The target is a DUF2808 domain-containing protein from Cyanophyceae.

Target sequence: MIAGLSGIWLGSMALGGIARAVEVGDGSHRFEHPPALENISSSSHETGNWHDTHFFTIRLPKDAGEPLARVDIELQAPEMSPERSLEYQTNDSESFLGTQDNPGDSIDLASVSQNPNDGVVSVVFDTPISPGETVTLALSPERNPGMPGLYDFSVTAYADEDGQTGQVIGLDRLRLYGD

Starting minibinder sequence: SRVDEAVREVKELMKVAKKEEFWDQMNEIVEANGFSPLPERLKPFILQMFEQNPEALLISLRSFLEAMEEEAKQ

Folding the sequences together gives this model.
């Protein structure tokens, strides 16, 4: 007779979803079909600009399998570059659905931080982005780099806010012009 | 366009290439279409996308080659 086990099982089943999540491996979620970085752009494209905005547009496919919780952005500077990192004014960061040219609703961000050691910017959405959406991150550097040229960025997406394993979703080049 | 041709050829390469050979073979295609090879510092990101996000790899490659075309006009 298993009636008593059924009662205990129901109490444990209040946490049953957690048990299935723990069984999925190392406790991290992965996109079945990951997002893609569509574009990186700038409002000015001018070296040394104190008022520029860098836009990172990401498309999350309808069959992603997981919502988008966090995005990490890293400038991949050449070893000999005098501008090996950018400092972002992380409190000024914004996000919205759509693209720079066709913006939709604003998206609340839970946090934006920049690691002082490697310059990686981590953007955490207040509510993870649903599959099928396009999202644009708007990051404001304190000042654009001073050297004209191409600035390569790598972008990594996470299905978990505190995930250890991300999936690279793109590389793109931001061109800055001198004057 | 030579960007379109390079991307198409890399897409075909992705169907048959092994990870260990992809970086060099991709850059051979890139150079054959008149572009500079991608910087070595990007190799780990390209190889991860080759394994885990090939659609994003092709988008990224197109963007890089388009940027190279624009730079060449300078």
């Amino acid at each position: 007779m298993i009636a008593g086990l059924s009662g205990i099982w129901l109490g444990s089943m209040a946490l049953g979803g957690i048990a299935r999540a723990v069984e999925v491996g190392d406790g991290s979620h992965r996109f079945e079909h990951p997002p893609a970085l569509e574009n990186i752009s700038s409002s000015s494209h001018e070296t040394g600009n104190w008022h520029d905005t860098h836009f990172f547009t990401i498309r999350l496919p309808k069959d992603a399998g997981e919502p988008l919780a966090r995005v990490d952005i890293e400038l991949q500077a050449p070893e000999m570059s005098p501008e090996r990192s950018l400092e972002y004014q992380t409190n000024d960061s914004e996000s919205f659905l759509g693209t720079q040219d066709n913006p939709g609703d604003s998206i609340d961000l839970a946090s934006v931080s920049q690691n002082p050691n490697d310059g990686v910017v981590s953007v955490v959405f207040d509510t993870p982005i649903s599959p099928g959406e396009t999202v644009t991150l708007a990051l404001s550097p304190e000042r654009n780099p001073g050297m004209p040229g191409l600035y390569d960025f790598s972008v990594t997406a996470y299905a978990d806010e505190d995930g250890q394993t991300g999936q690279v979703i793109g590389l793109d080049r931001l061109r800055l012009y001198g004057d | 366009s030579r960007v379109d041709e390079a991307v198409r050829e890399v897409k075909e390469l992705m169907k048959v290439a092994k990870k260990e050979e992809f970086w060099d073979q991709m850059n051979e295609i890139v150079e054959a279409n008149g572009f500079s090879p991608l910087p070595e510092r990007l190799k780990p990101f390209i190889l991860q996308m080759f394994e885990q996000n090939p659609e994003a790899l092709l988008i990224s490659l197109r963007s890089f080659l388009e940027a190279m075309e624009e730079e060449a006009k300078q």

The structures and outcomes described here are computed predictions, and none has been verified by measurement.

For this binder, p.Phe45Ile is predicted to hinder binding severely. Phe45, in the binder's third helix, rests against target Gln76, Ser154, Val168 and Leu171, whereas isoleucine reaches only Gln76 and Leu171. Binder Gln48 and Asn53 also lose hydrogen bonds to the target backbone, and binder Met49 leaves Leu171. A branched side chain seems to fit poorly in place of the flat ring, and the starting design remains the current lead.

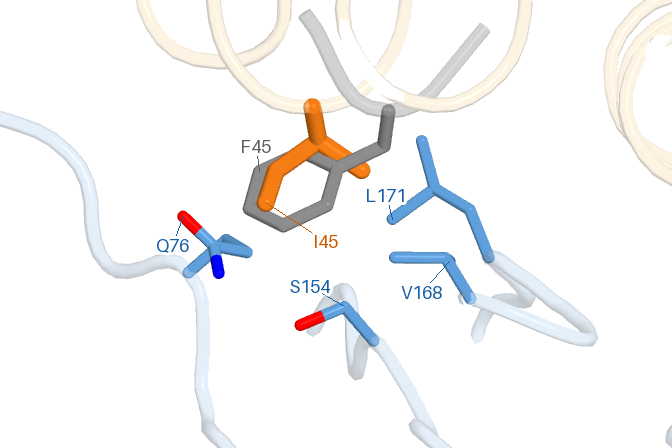
The site of p.Phe45Ile with target Gln76, Ser154, Val168 and Leu171, showing the old side chain in gray, the new one in orange and target residues in blue. Dashes in these pictures mark polar contacts in a single prediction; the text goes by what most predictions agree on, which may be fewer bonds.

For p.Pro39Ser/p.Phe45Tyr/p.Ser60Met, the predicted call is much worse than the current lead. The design cannot be placed reliably on the target, so its new contacts are unknown. Binder Pro39, in a loop, only grazes the target, but Ser60, in the fourth helix, lies against target Leu171 and hydrogen-bonds to its backbone. Methionine would give up that hydroxyl and need more room, although no single mutation can be blamed.

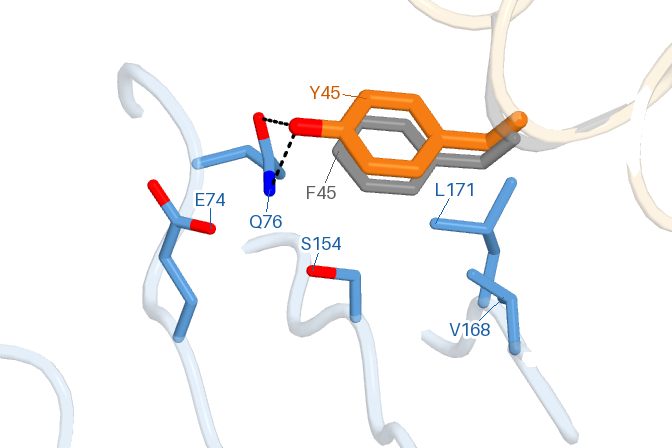
The site of p.Phe45Tyr with target Glu74, Gln76, Ser154, Val168 and Leu171.

One would expect the p.Leu42Met/p.Gln52Phe/p.Phe64His variant to bind far more weakly than the current lead. In the binder's fourth helix, Phe64 covers target Asp152, Leu171, Asp172 and Arg173; histidine retains only Arg173, to which it hydrogen-bonds. Binder Met42 trades target Gln76 for Asp152, Phe52 meets target Ala19, and binder Ser63 gains a hydrogen bond to Asp172. These gains plausibly fail to repay the loss of broad aromatic packing.

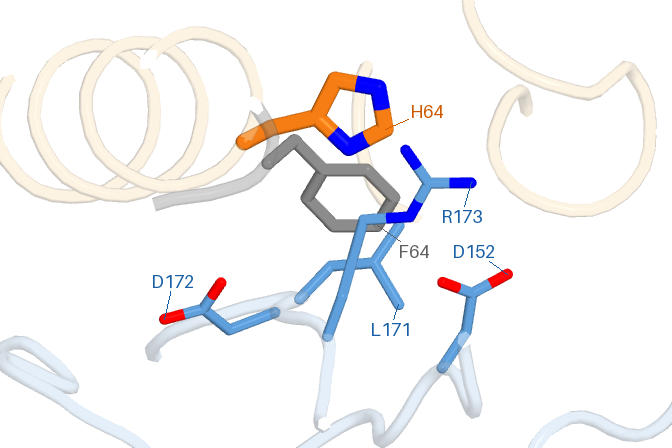
The site of p.Phe64His with target Asp152, Leu171, Asp172 and Arg173.

Carrying p.Gln48Glu/p.Asn53Gln/p.Glu71Ser, the binder forms a modelled interaction much weaker than that of the current lead. Binder Glu48 preserves the backbone hydrogen bond to target Val168, and Ser71 hydrogen-bonds to target Arg175. The clearest loss is in the loop between the binder's third and fourth helices, where Asn53 bonds to the backbone of target Pro35 and Val168. The longer glutamine merely touches target Pro34, making it a likely, though unisolated, cause.

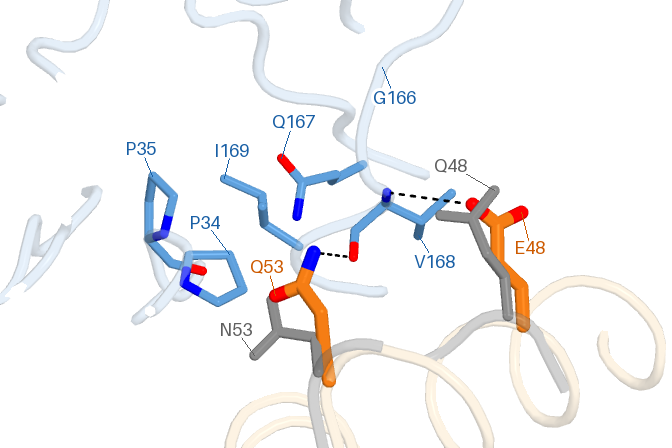
The sites of p.Asn53Gln and p.Gln48Glu with target Pro34, Pro35, Gln167, Val168 and Ile169.

Should p.Pro39Arg/p.Ser60Trp be introduced, recognition of the target is expected to deteriorate sharply. No dependable binding arrangement emerges. Tryptophan, like methionine before it, may be too large for the space that binder Ser60 occupies against target Leu171. Arginine at binder position 39 could also bring positive charge near target Arg173, and the two effects cannot be separated.

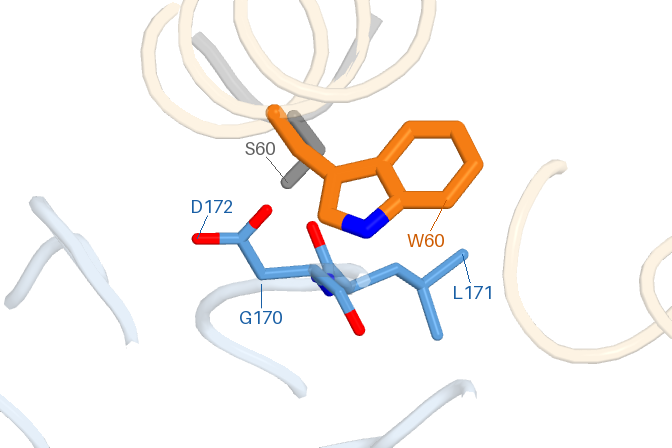
The p.Ser60Trp variant laid onto the earlier design's pose, with target Gly170, Leu171 and Asp172.

In this binder, p.Phe45Ser is predicted to hinder binding. Serine stays in touch with target Val168 and Leu171 but loses Gln76 and Ser154. The penalty is clear, yet smaller than with isoleucine, so side-chain size alone cannot explain it. Serine leaves the neighbouring backbone hydrogen bonds intact, which may account for the difference.

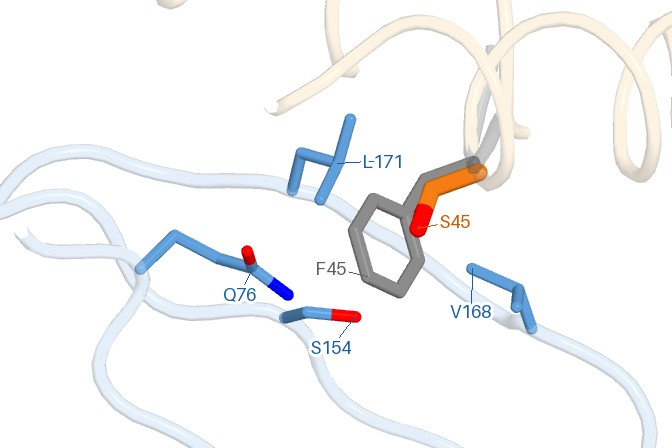
The site of p.Phe45Ser with target Gln76, Ser154, Val168 and Leu171.

The computed call on p.Phe45Tyr/p.Asn53Tyr is far worse. Binder Tyr45 adds hydrogen bonds to target Glu74 and Gln76 but gives up Val168. Binder Tyr53 lies against target Pro34 and Ile169 without asparagine's backbone hydrogen bonds, while binder Ala56 loses Ile169 and Glu71 loses target Arg175. Either mutation may contribute, and the new polar contacts do not rescue the pair.

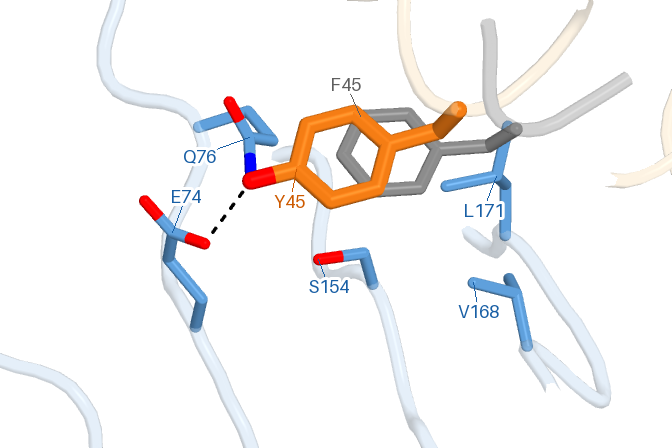
The site of p.Phe45Tyr with target Glu74, Gln76, Ser154, Val168 and Leu171.

Compared with the current lead, the p.Ala56Trp/p.Phe64Asp/p.Glu71Gln variant would be expected to bind much more weakly. Its position on the target is unresolved, so any explanation rests on the original contacts. Binder Ala56 sits against target Ala36 and Ile169, where tryptophan may not fit. Aspartate at binder position 64 would replace a ring with negative charge near target Asp152 and Asp172, and Gln71 would remove a charge complementary to target Arg175.

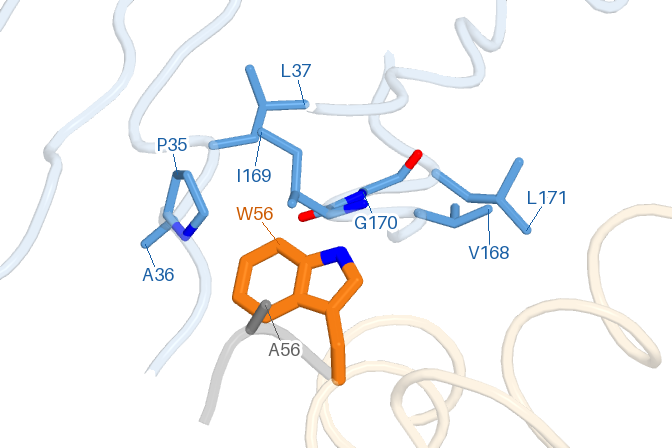
The site of p.Ala56Trp with target Ala36, Leu37, Val168, Ile169 and Leu171.

With p.Glu71Arg, the binder's predicted interaction is weaker than that of the current lead. Both side chains, near the end of the fourth helix, lie against target Arg175, but arginine puts two positive charges together. Repulsion is the probable cost, and binder Arg41 also loses its contact with target Pro78.

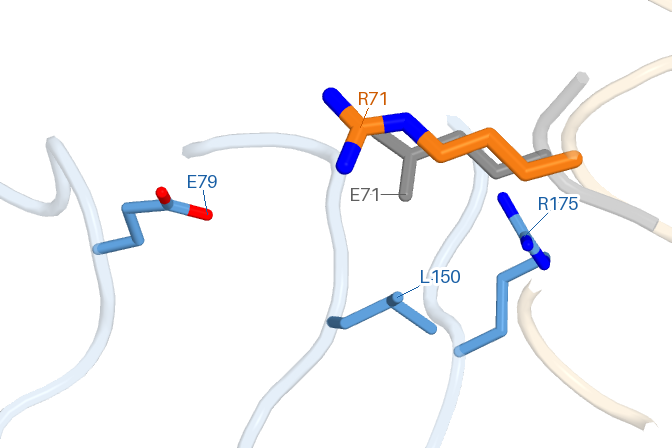
The site of p.Glu71Arg with target Glu79, Leu150 and Arg175.

Should p.Ala67Ser be introduced, recognition of the target is expected to improve. Ala67, in the binder's fourth helix, rests on target Arg173, whereas serine only brushes Leu150, Arg173 and Arg175. A small hydroxyl group may suit these polar arginines, but the contacts do not explain the gain. This design becomes the current lead.

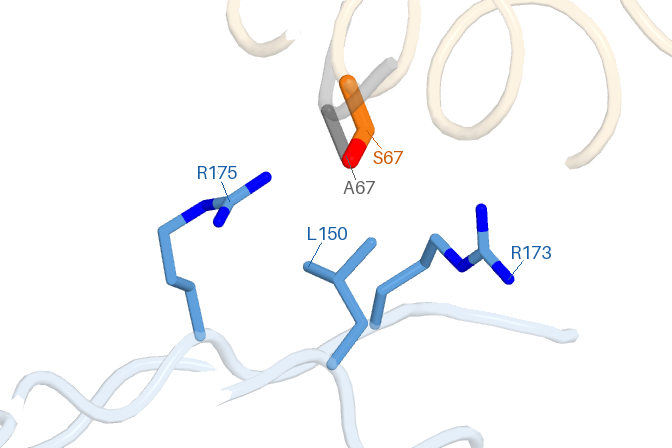
The site of p.Ala67Ser with target Leu150, Arg173 and Arg175.

For this binder, p.Lys11Glu is predicted to be essentially binding-neutral. Position 11 lies in the binder's first helix, and neither side chain makes lasting contact with the target, which presumably explains why a charge reversal matters so little. The mutation is not carried forward.

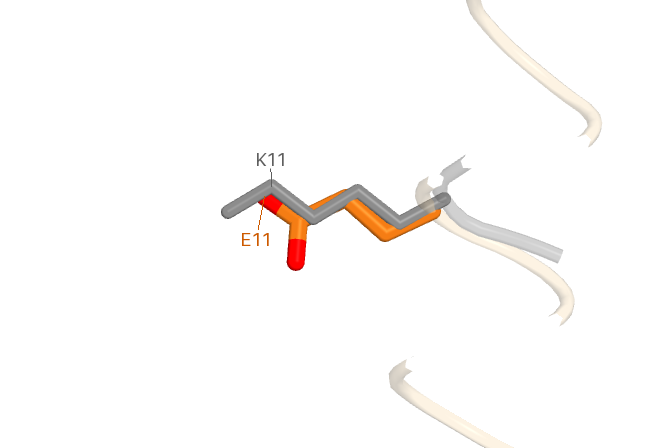
The site of p.Lys11Glu, with no target residue near enough to be drawn.

For p.Ile46Lys/p.Ser63Ile, the modelled call is much worse, and the complex has no reliable geometry. Ile46, in the binder's third helix, makes a hydrophobic contact with target Leu171, an unfavourable setting for a charged lysine. Binder Ser63 only skirts target Asp172, to which isoleucine could offer no polar partner. Their shares of the loss are unknown.

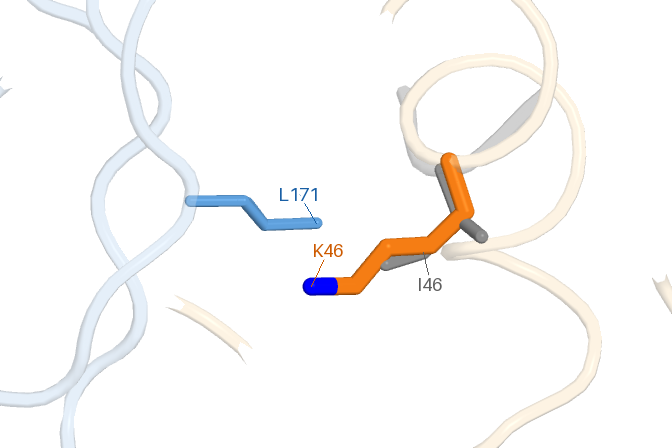
The site of p.Ile46Lys with target Leu171.

One would expect the p.Glu9Gln/p.Arg41Tyr/p.Ser63Lys variant to bind more tightly than the current lead. In the binder's third helix, Arg41 forms a salt bridge with target Asp152 and a hydrogen bond to the Gln76 backbone, but lies near the like-charged target Arg173. Tyrosine removes that charge, hydrogen-bonds to Asp152 and lies against Gln76 and Pro78, although binder Leu42 loses Gln76. Binder Lys63 reaches much further than serine, forming a salt bridge with target Asp172 and hydrogen bonds to target Asn39 and the Glu38 backbone. Binder position 9 stays away from the interface. Both interface changes plausibly help, but neither is isolated, and all three mutations enter the current lead.

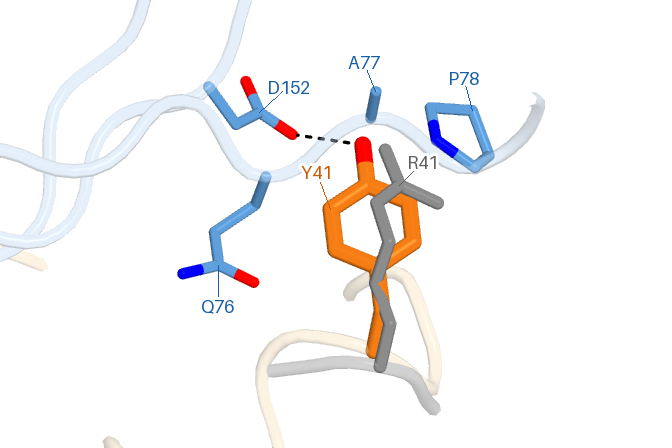
The site of p.Arg41Tyr with target Gln76, Ala77, Pro78 and Asp152.

Carrying p.Asn53Leu, the binder forms a computed interaction far weaker than that of the current lead. Leucine touches target Pro34 and Ile169 but cannot bond to the backbone of Pro35 and Val168. Binder Ala56 loses Ile169, Ser67 loses target Arg173, and Lys63 exchanges its bond to target Asn39 for one to the Leu37 backbone. This single mutation supports what glutamine and tyrosine suggested: the loop appears to need an amide of precisely asparagine's length.

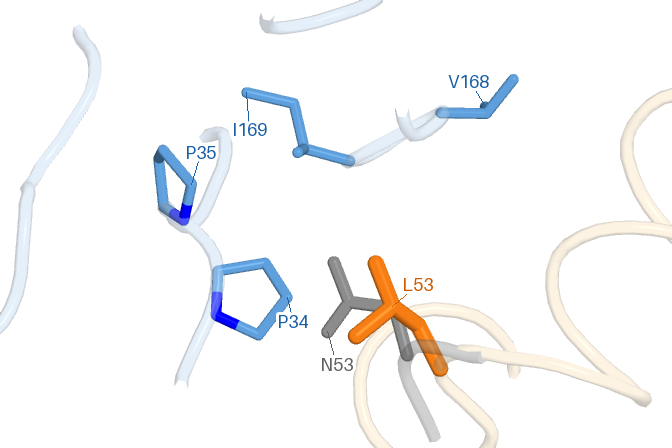
The site of p.Asn53Leu with target Pro34, Pro35, Val168 and Ile169.

Should p.Tyr41Met/p.Lys63Asp/p.Phe64Leu be introduced, recognition is predicted to deteriorate greatly. Binder Met41 touches target Gln76 and Ala77 but loses Pro78 and Asp152. Binder Asp63 replaces the salt bridge to target Asp172 with like charges and forfeits lysine's hydrogen bonds. Binder Leu64 keeps only target Arg173, which Ser67 no longer contacts. Each mutation removes something, so the decline may well be shared.

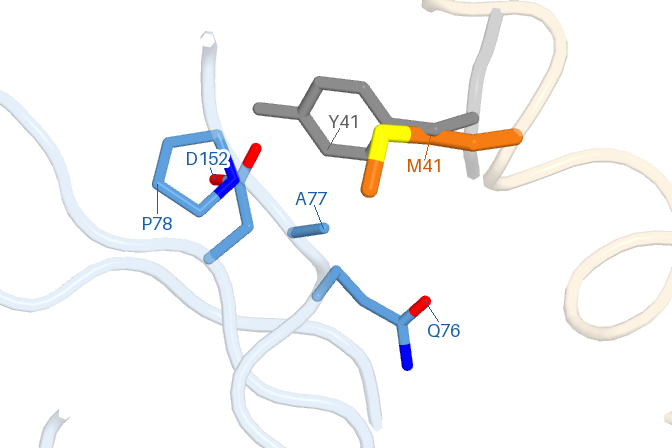
The site of p.Tyr41Met with target Gln76, Ala77, Pro78 and Asp152.

For this binder, p.Tyr41Ile/p.Phe64Pro/p.Glu71Val is expected to hinder binding severely. The design finds no well-defined placement. Binder Ile41 lacks the hydroxyl that bonds to target Asp152, and Val71 cannot form the salt bridge that Glu71 makes with target Arg175 in the current lead. Proline at binder position 64 removes the aromatic ring and may also distort the fourth helix.

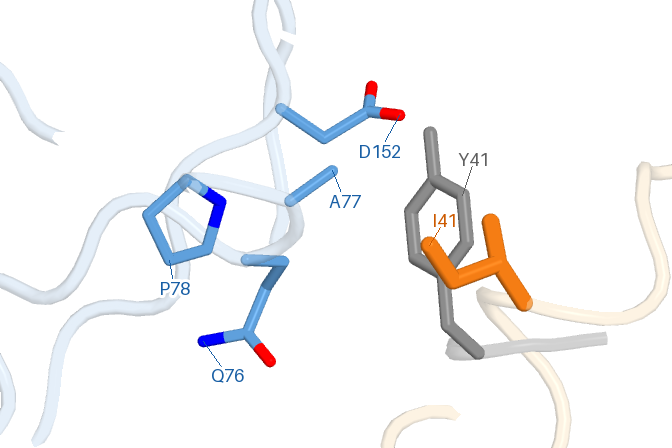
The site of p.Tyr41Ile with target Gln76, Ala77, Pro78 and Asp152.

For p.Val30Ala/p.Gln52Glu, the predicted call is better. Position 30, in the binder's second helix, has no persistent target contact before or after. Gln52, in its third helix, hydrogen-bonds to target Arg30, whereas glutamate only grazes Arg30, Pro34 and Gln167. Longer-range attraction to the arginine is conceivable, but the contacts do not account for the gain. Both mutations are carried into the current lead.

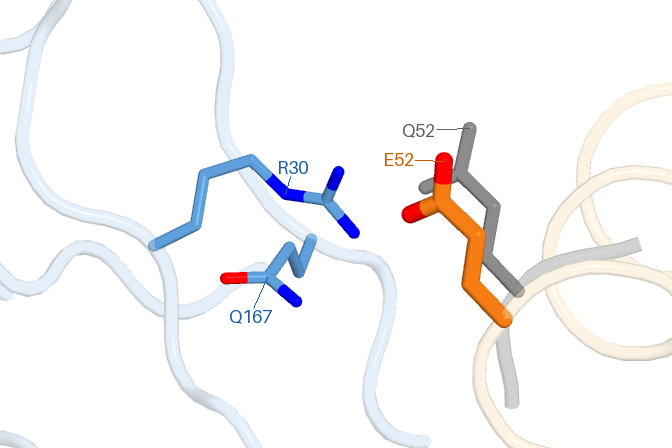
The site of p.Gln52Glu with target Arg30 and Gln167.

One would expect the p.Met49Ser/p.Ile59Leu/p.Glu71Arg variant to bind far more weakly than the current lead. Its arrangement on the target is uncertain. Serine would remove much of the hydrophobic surface that binder Met49 presents to target Val168 and Leu171, while binder Ile59 has only marginal contact with target Ala36, Leu37 and Glu38. Binder Arg71, already unfavourable alone, would replace the salt bridge to target Arg175 with repulsion.

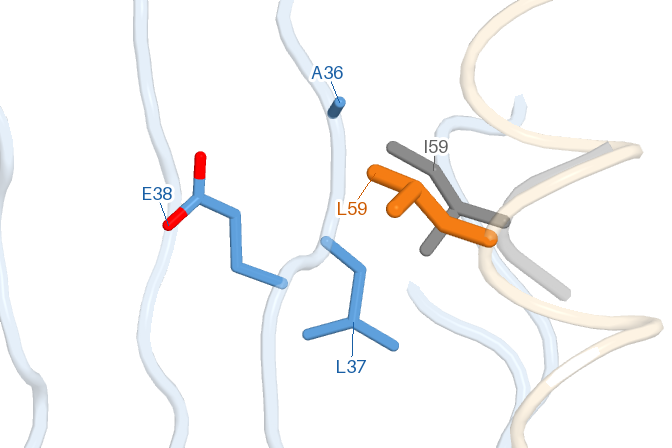
The site of p.Ile59Leu with target Ala36, Leu37 and Glu38.

The best design overall carries p.Glu9Gln/p.Val30Ala/p.Arg41Tyr/p.Gln52Glu/p.Ser63Lys/p.Ala67Ser. It is predicted to bind far better than the starting design, with a confidently modelled interface in which binder Ser67 hydrogen-bonds to target Arg173.

Final sequence: SRVDEAVRQVKELMKVAKKEEFWDQMNEIAEANGFSPLPEYLKPFILQMFEENPEALLISLRKFLESMEEEAKQ

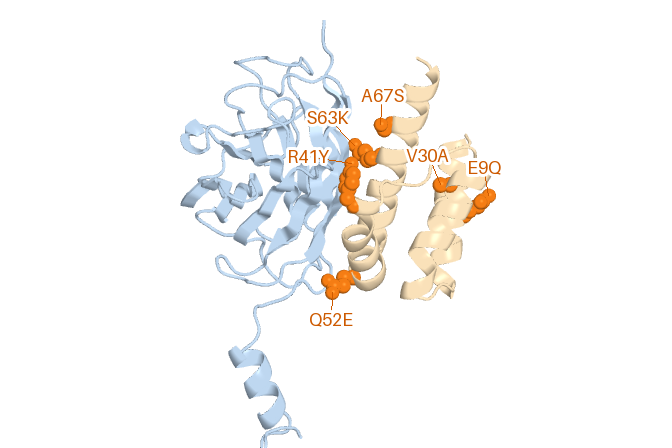
The whole final complex, with the target in pale blue, the binder in pale orange and side chains that differ from the start as orange spheres.

The predictions favor a binder that covers the target strand around Val168 and Leu171 with hydrophobic side chains and hydrogen-bonds to its exposed backbone. On the binder, Phe45 and Asn53 have the most direct support, since each suffers when replaced alone. Binder Leu42, Ile46, Met49 and Phe64 complete the packing, Gln48 and Ser60 add backbone bonds, and positions 56 and 60 appear to need small residues, although this evidence comes from contacts and combined mutations.

Around that core, the predictions favor polar groups matched to the target: binder Tyr41 at target Asp152, Lys63 at Asp172, Ser67 at Arg173 and Glu71 at Arg175, with binder Glu55 pairing with target Arg59. They disfavor like charges facing target Asp172 or Arg175, charge against Leu171, bulk at the close-fitting positions, loss of the phenylalanine rings, and any exchange of the backbone hydrogen bonds of binder Asn53 for packing alone.